# Editing a minibinder against an McjB C-terminal domain protein

The target was the microcin J25-processing protein McjB C-terminal domain-containing protein from a BD1-7 clade bacterium.

Target sequence: MKKLRLTLRLLKDHNRFLLLEAIIWLGYARFLVRFAAYPKQTALLGTQQLKGDLPKQHCSADAKRISMAVQRTAKHLPWECKCLVQAMAAQSMLRKRNSAGTVYIGVSKTEGEYKAHAWLQLGDQFITGGNGFTHYQVIDRYTI

Starting binder: MKELREFLLELFKKIKKEAKKNGMSDFQIMKLFTRVFFQIQELFGDFLQKELSEVMDEVLKEM

Computed backbone of the complex, before any changes:
Amino acid sequence: MKKLRLTLRLLKDHNRFLLLEAIIWLGYARFLVRFAAYPKQTALLGTQQLKGDLPKQHCSADAKRISMAVQRTAKHLPWECKCLVQAMAAQSMLRKRNSAGTVYIGVSKTEGEYKAHAWLQLGDQFITGGNGFTHYQVIDRYTI
Amino acid sequence: MKELREFLLELFKKIKKEAKKNGMSDFQIMKLFTRVFFQIQELFGDFLQKELSEVMDEVLKEM
Repeated sequence: MKKLRLTLRLLKDHNRFLLLEAIIWLGYARFLVRFAAYPKQTALLGTQQLKGDLPKQHCSADAKRISMAVQRTAKHLPWECKCLVQAMAAQSMLRKRNSAGTVYIGVSKTEGEYKAHAWLQLGDQFITGGNGFTHYQVIDRYTI
Repeated sequence: MKELREFLLELFKKIKKEAKKNGMSDFQIMKLFTRVFFQIQELFGDFLQKELSEVMDEVLKEM
């Protein structure tokens, strides 16, 4: 019981750290989108690589926690944190841990609507922007 | 909203015309407009999303 309680406390402290980190990265990414030139914004995403082989990527426990931290924090911040900002923040957090996913940019032109979406995958796992992506045509991708 | 929609439409038509004049392919123009779409969406959220989506569809329809 005491060992379980201590283990739960340590996990809670790690998750709070990830939430604080997510706030910082979401804020920085939002700042870049508002004030910085596009090359500086895309530096957080990685190197543009529409074609070619992707490096082998594996999901980890930290990747899942980062995914949850970014997506939960984005819902509660006072500034807009849509799909691009979330992908920028999550990729930056992965990069700091010597990991990296692939950010995809996709478009859909259906029934008088142009839609664009950005999402981050680590291997087969969606880290941000996972719901509803199946109707998008990939026009760009960024990897590290 | 009508005035904003017309402003966006005229703006994107001018950007498309200038991009084609500078030799950009249809794919390159699509990528450029997608970048602009994301910036507007991140700055203004859902406020302009419908108008932006409709304007972008109209300007890019021929591509």

All structures and binding outcomes here were computed, and none was tested by experiment.

## 1. Position 45

The first mutant changed G to I at position 45, a binder loop residue that grazed target E80 and K82. The predicted effect on binding was a large loss. No reliable bound structure emerged, perhaps because the loop needed glycine's flexibility or small size.

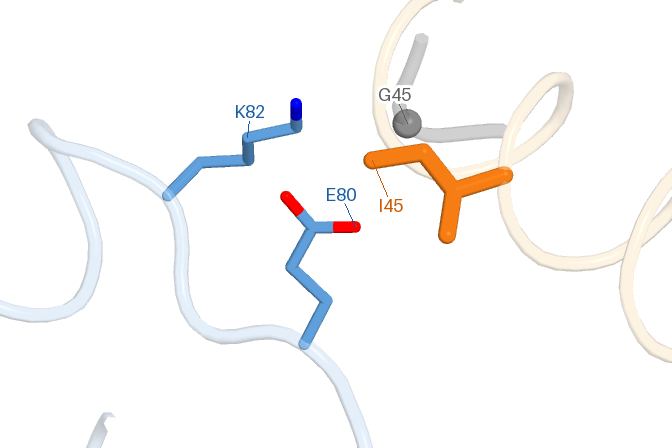
G to I at position 45 near target E80 and K82, with the old side chain gray, the new one orange and target residues blue. These views use one predicted model apiece and draw its polar contacts as dashes; a bond that most other predictions lack is treated as absent in the text.

## 2. Position 38

F to L at position 38 replaced a ring in the binder's second helix that lay against target C83, L84, I105 and A116 to A118. The edit was predicted to improve binding and was kept. Leucine retained I105, A116 and H117, while binder R35 gained hydrogen bonds to target T42 and Y142. A smaller hydrophobic group may have let the helix seat better.

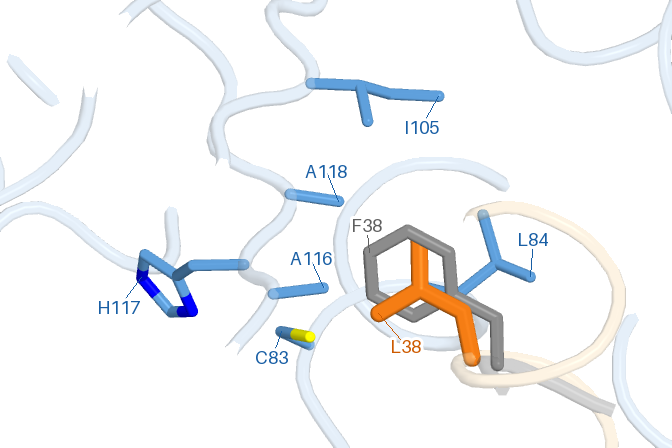
F to L at position 38, with target C83, L84, I105 and A116 to A118.

## 3. Position 63

M to D at position 63 altered the binder's last residue, which had no lasting target contact. Against the best design so far, this mutant ranked about equally for predicted binding and was set aside. Aspartate also stayed clear of the target, which likely explained the tolerance.

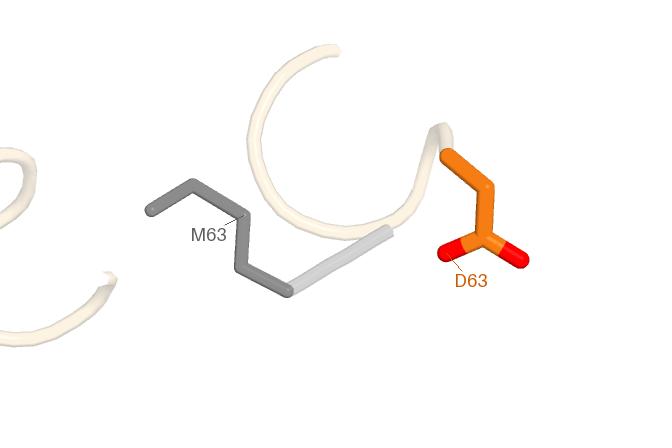
M to D at position 63, with the old binder laid onto the new pose and no target residue close enough to draw.

## 4. Position 35

R to D at position 35 replaced a second-helix arginine that touched target Y38 and hydrogen-bonded to T42 and Y142. The mutant underperformed the best design so far in modelled binding. Aspartate bonded to Y38 but was apparently too short to reach the other partners.

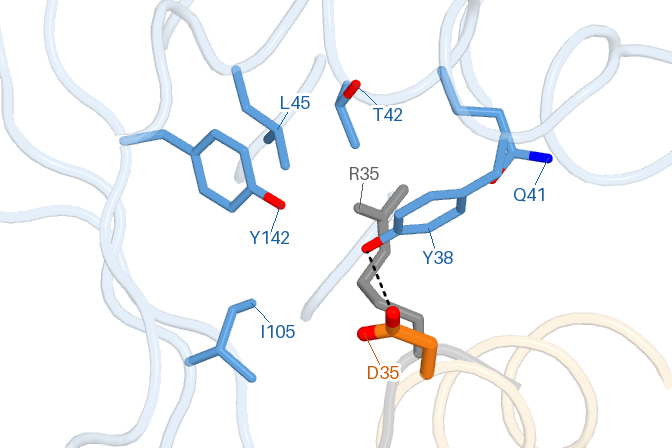
R to D at position 35, with target Y38, T42 and Y142.

## 5. Position 42

E to R at position 42 replaced a second-helix glutamate that hydrogen-bonded to the target backbone from K82 to V85. Bearing this edit, the binder was predicted to bind far less strongly. Its placement became uncertain. A carboxylate can accept hydrogen bonds from backbone NH groups at the start of a helix, a likely role that arginine could not fill.

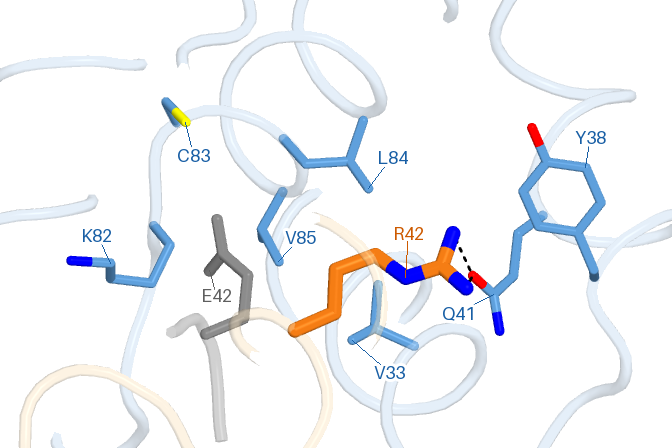
E to R at position 42, with target V33 and K82 to V85.

## 6. Position 57

D to N at position 57 altered a third-helix residue resting against target G112. The prediction was essentially no change in binding, and aspartate stayed. Asparagine hydrogen-bonded to the G112 backbone, but such a bond may do little more than replace one to water.

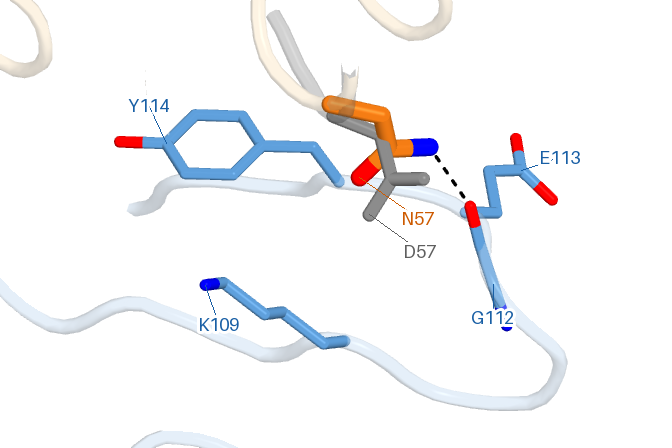
D to N at position 57, with target K109 and G112 to Y114.

## 7. Position 37

F to Y at position 37 added a hydroxyl to a second-helix ring lying against target Y114 and A116. This edit was expected to improve binding, and the mutant became the best design so far. Tyrosine kept those neighbors and added K115, suggesting a fuller fit along the target strand.

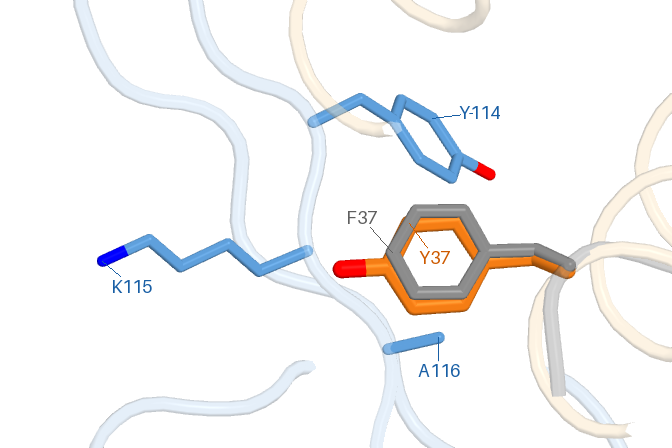
F to Y at position 37, with target Y114, K115 and A116.

## 8. Position 35

R to Y at position 35 replaced the arginine, which now touched target I105 as well as Y38, T42 and Y142. The mutant ranked about level with the best design so far for predicted binding, so arginine stayed. Tyrosine met target Y38, T42 and L84 and hydrogen-bonded to Q41, apparently an even trade.

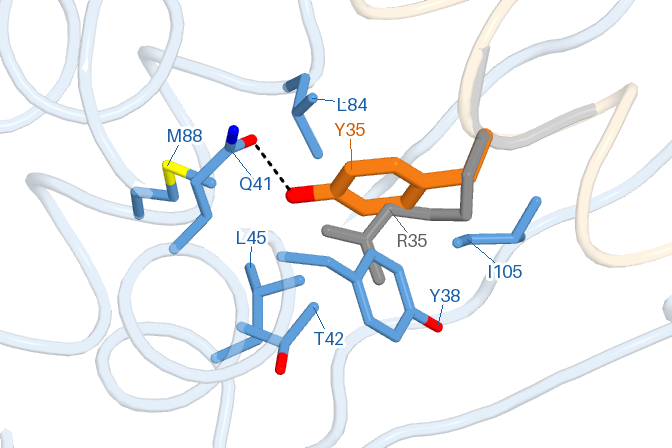
R to Y at position 35, with target Y38, Q41, T42 and L84.

## 9. Positions 32 and 39

This mutant combined L to S at position 32 with Q to E at position 39, both in the second helix. The leucine had leaned on target Y38, and the glutamine had hydrogen-bonded to Y38 and the V33 backbone. The pair underperformed the best design so far in modelled binding. Serine only brushed Y38, and glutamate bonded to target Q41 instead. A looser hold on Y38 was a plausible cause, though neither edit was isolated.

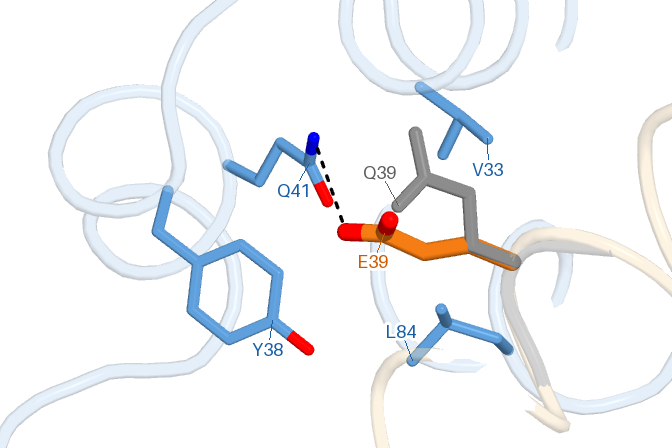
Q to E at position 39, with target V33, Y38, Q41 and L84.

## 10. Positions 38 and 45

L to Q at position 38 accompanied G to D at position 45. The leucine had nestled against target L84, I105, A116 and H117, and the glycine had skirted E80 and K82. With these edits, the binder was expected to bind far less strongly. No dependable complex was obtained. A polar amide on a hydrophobic patch, the loss of glycine, or both could have been responsible.

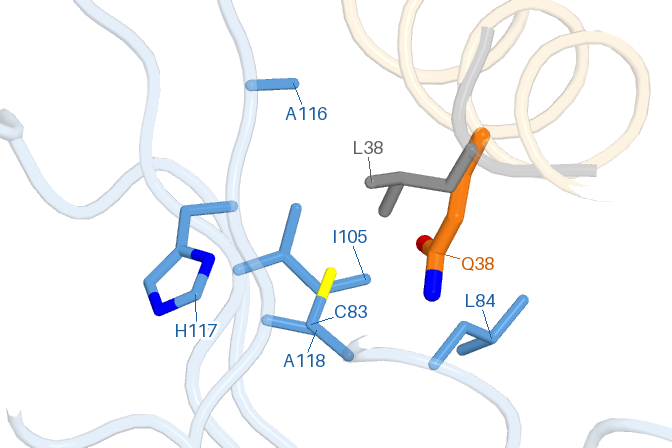
L to Q at position 38, laid onto the earlier pose, with target L84, I105, A116 and H117.

## 11. Position 36

V to A at position 36 trimmed a second-helix side chain touching target Y38. The computed verdict on binding was little or no change, and valine stayed. Alanine's backbone hydrogen-bonded to Y38, perhaps offsetting the lost side-chain contact.

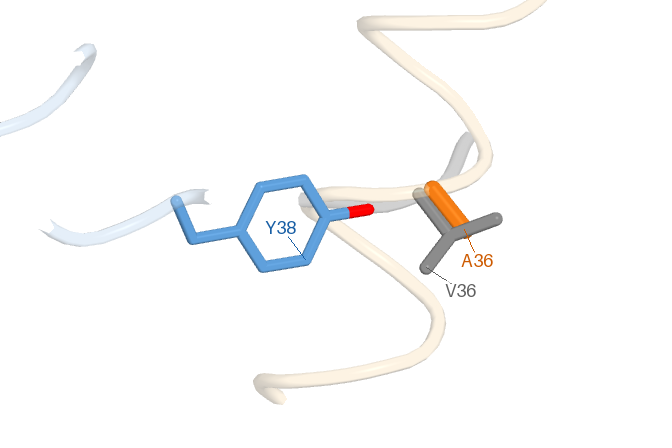
V to A at position 36, with target Y38.

## 12. Position 35

R to Q at position 35 replaced the arginine spanning target Y38, T42, I105 and Y142. The edit was predicted to impair binding. Glutamine retained only Y38, suggesting that polarity without arginine's reach was insufficient.

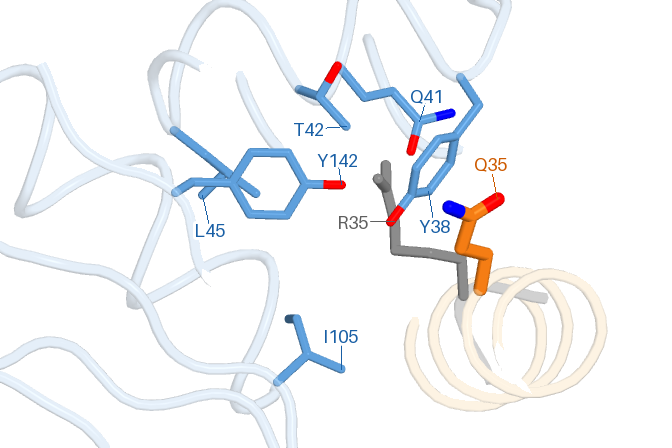
R to Q at position 35, with target Y38, T42, I105 and Y142.

## 13. Position 39

Q to L at position 39 removed the amide bonded to target Y38 and the V33 backbone. This mutant ranked below the best design so far for predicted binding. Leucine touched target V33 and L84 but could not make those bonds, and binder L32 and V36 lost contact with Y38. As with glutamate, losing the amide's hydrogen-bond donor may have mattered.

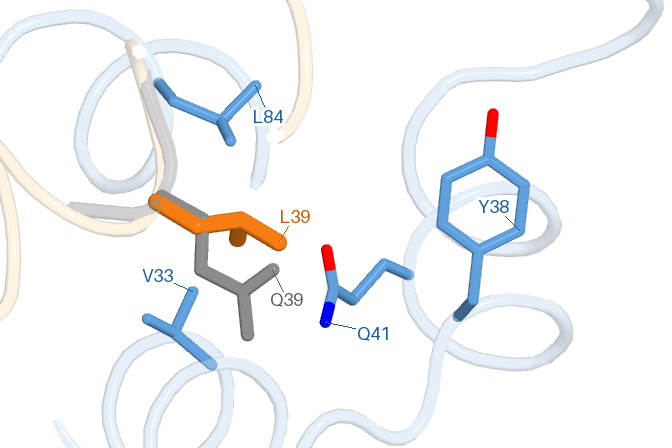
Q to L at position 39, with target V33, Y38 and L84.

## 14. Position 35

R to H at position 35 put a small ring where arginine had met target Y38, T42, I105 and Y142. The mutant fell short of the best design so far in modelled binding. Histidine touched I105 and hydrogen-bonded to Y38 and Y142, yet missed T42, which both arginine and tyrosine had reached. That shortfall may have counted, as may the loss of contact between target Y38 and binder L32 and V36.

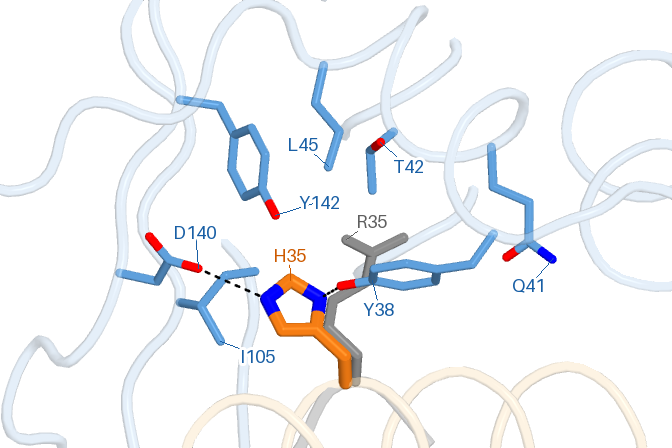
R to H at position 35, with target Y38, T42, I105 and Y142.

## 15. Positions 35 and 52

R to N at position 35 came with L to A at position 52. The arginine had bridged target T42 and Y142, while the third-helix leucine had no lasting target contact. So edited, the binder was predicted to bind far less strongly. Asparagine held only target Y38, and binder E54 came near the like-charged target E113. Alanine may also have loosened the binder's own fold, but the effects could not be separated.

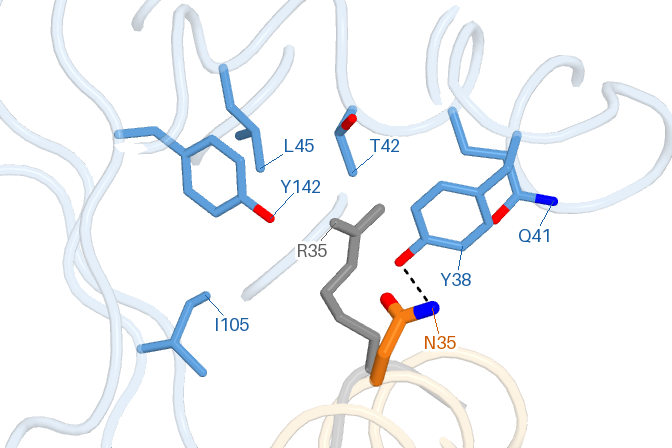
R to N at position 35, with target Y38, T42, I105 and Y142.

## 16. Positions 41 and 42

Q to R at position 41 was paired with E to R at position 42. The glutamine had rested on target K82, and the glutamate had gripped the backbone from K82 to V85. The forecast for binding was a large loss. The complex could not be modelled reliably, as with the position 42 edit alone, so the effect of position 41 remained unknown.

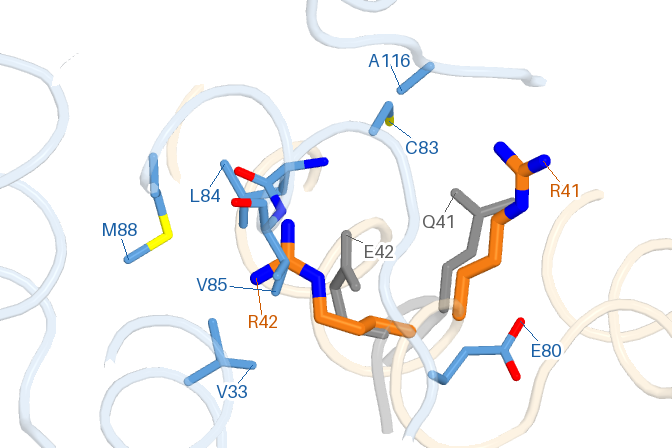
Q to R at position 41 and E to R at position 42, laid onto the earlier pose, with target E80 and C83 to V85.

## 17. Positions 35 and 57

R to H at position 35 was joined by D to Q at position 57, replacing residues that had contacted the target around T42 and at G112, respectively. Together they were expected to impair binding. Histidine added a hydrogen bond to target D140 but again missed T42, and glutamine bonded to the G112 backbone. The result resembled that of histidine alone, suggesting that glutamine offered no rescue.

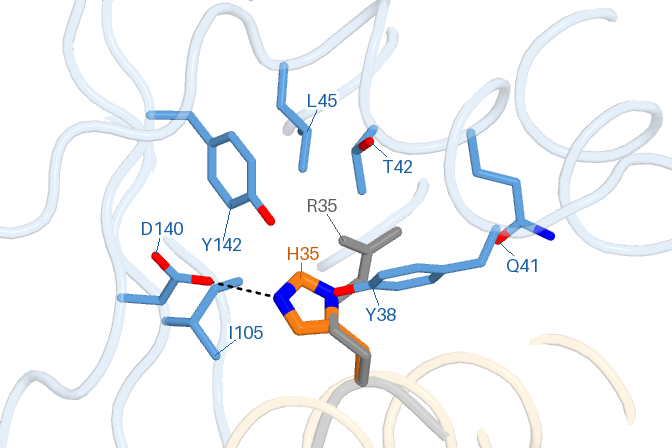
R to H at position 35, with target Y38, T42, D140 and Y142.

## 18. Positions 33 and 35

F to L at position 33 accompanied R to Y at position 35. The second-helix phenylalanine had no lasting target contact, while the arginine had touched target Y38, T42, I105 and Y142. This mutant ranked above the best design so far for predicted binding, and both edits were kept. Tyrosine again met target Y38, T42 and L84 and bonded to Q41. Since tyrosine alone had been predicted to be neutral, leucine seemed to tip the balance in its presence. Leucine did not engage the target, so the contacts left this gain unexplained.

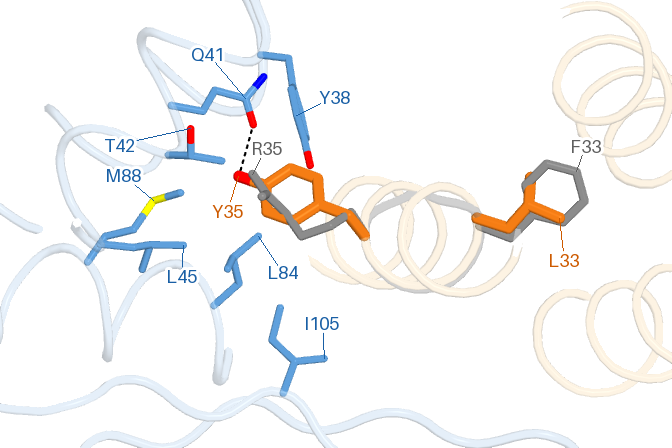
F to L at position 33 and R to Y at position 35, with target Y38, Q41, T42 and L84.

## What the predictions favored

The best design overall carried L33, Y35, Y37 and L38. Its modelled interface was confident, and its predicted binding was far better than the starting design's.

Final binder: MKELREFLLELFKKIKKEAKKNGMSDFQIMKLLTYVYLQIQELFGDFLQKELSEVMDEVLKEM

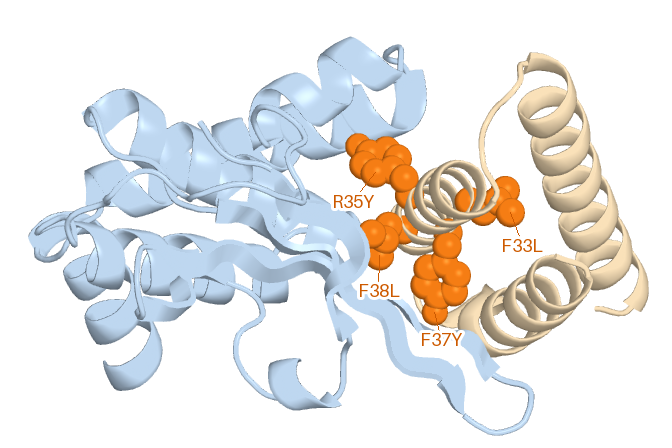
The final complex, with the target pale blue, the binder pale orange and the side chains that differ from the start as orange spheres.

The predictions favored an interface carried by the binder's second helix. They preferred glutamate at position 42 against the target backbone from K82 to V85, and a compact hydrophobic leucine at 38 against target L84, I105 and A116. Tyrosine suited position 37, where it finally bonded to the target Y114 backbone. Position 35 called for arginine or tyrosine, each able to reach target T42, and position 39 for glutamine. In the third helix, binder D46 paired with target K82, and S53, M56 and L60 met target Y114, although these positions were never varied.

Binder positions 36, 57 and 63 tolerated the single edits tried. The predictions argued against arginine at 42, shorter polar side chains at 35, leucine at 39 and replacing the loop glycine at 45.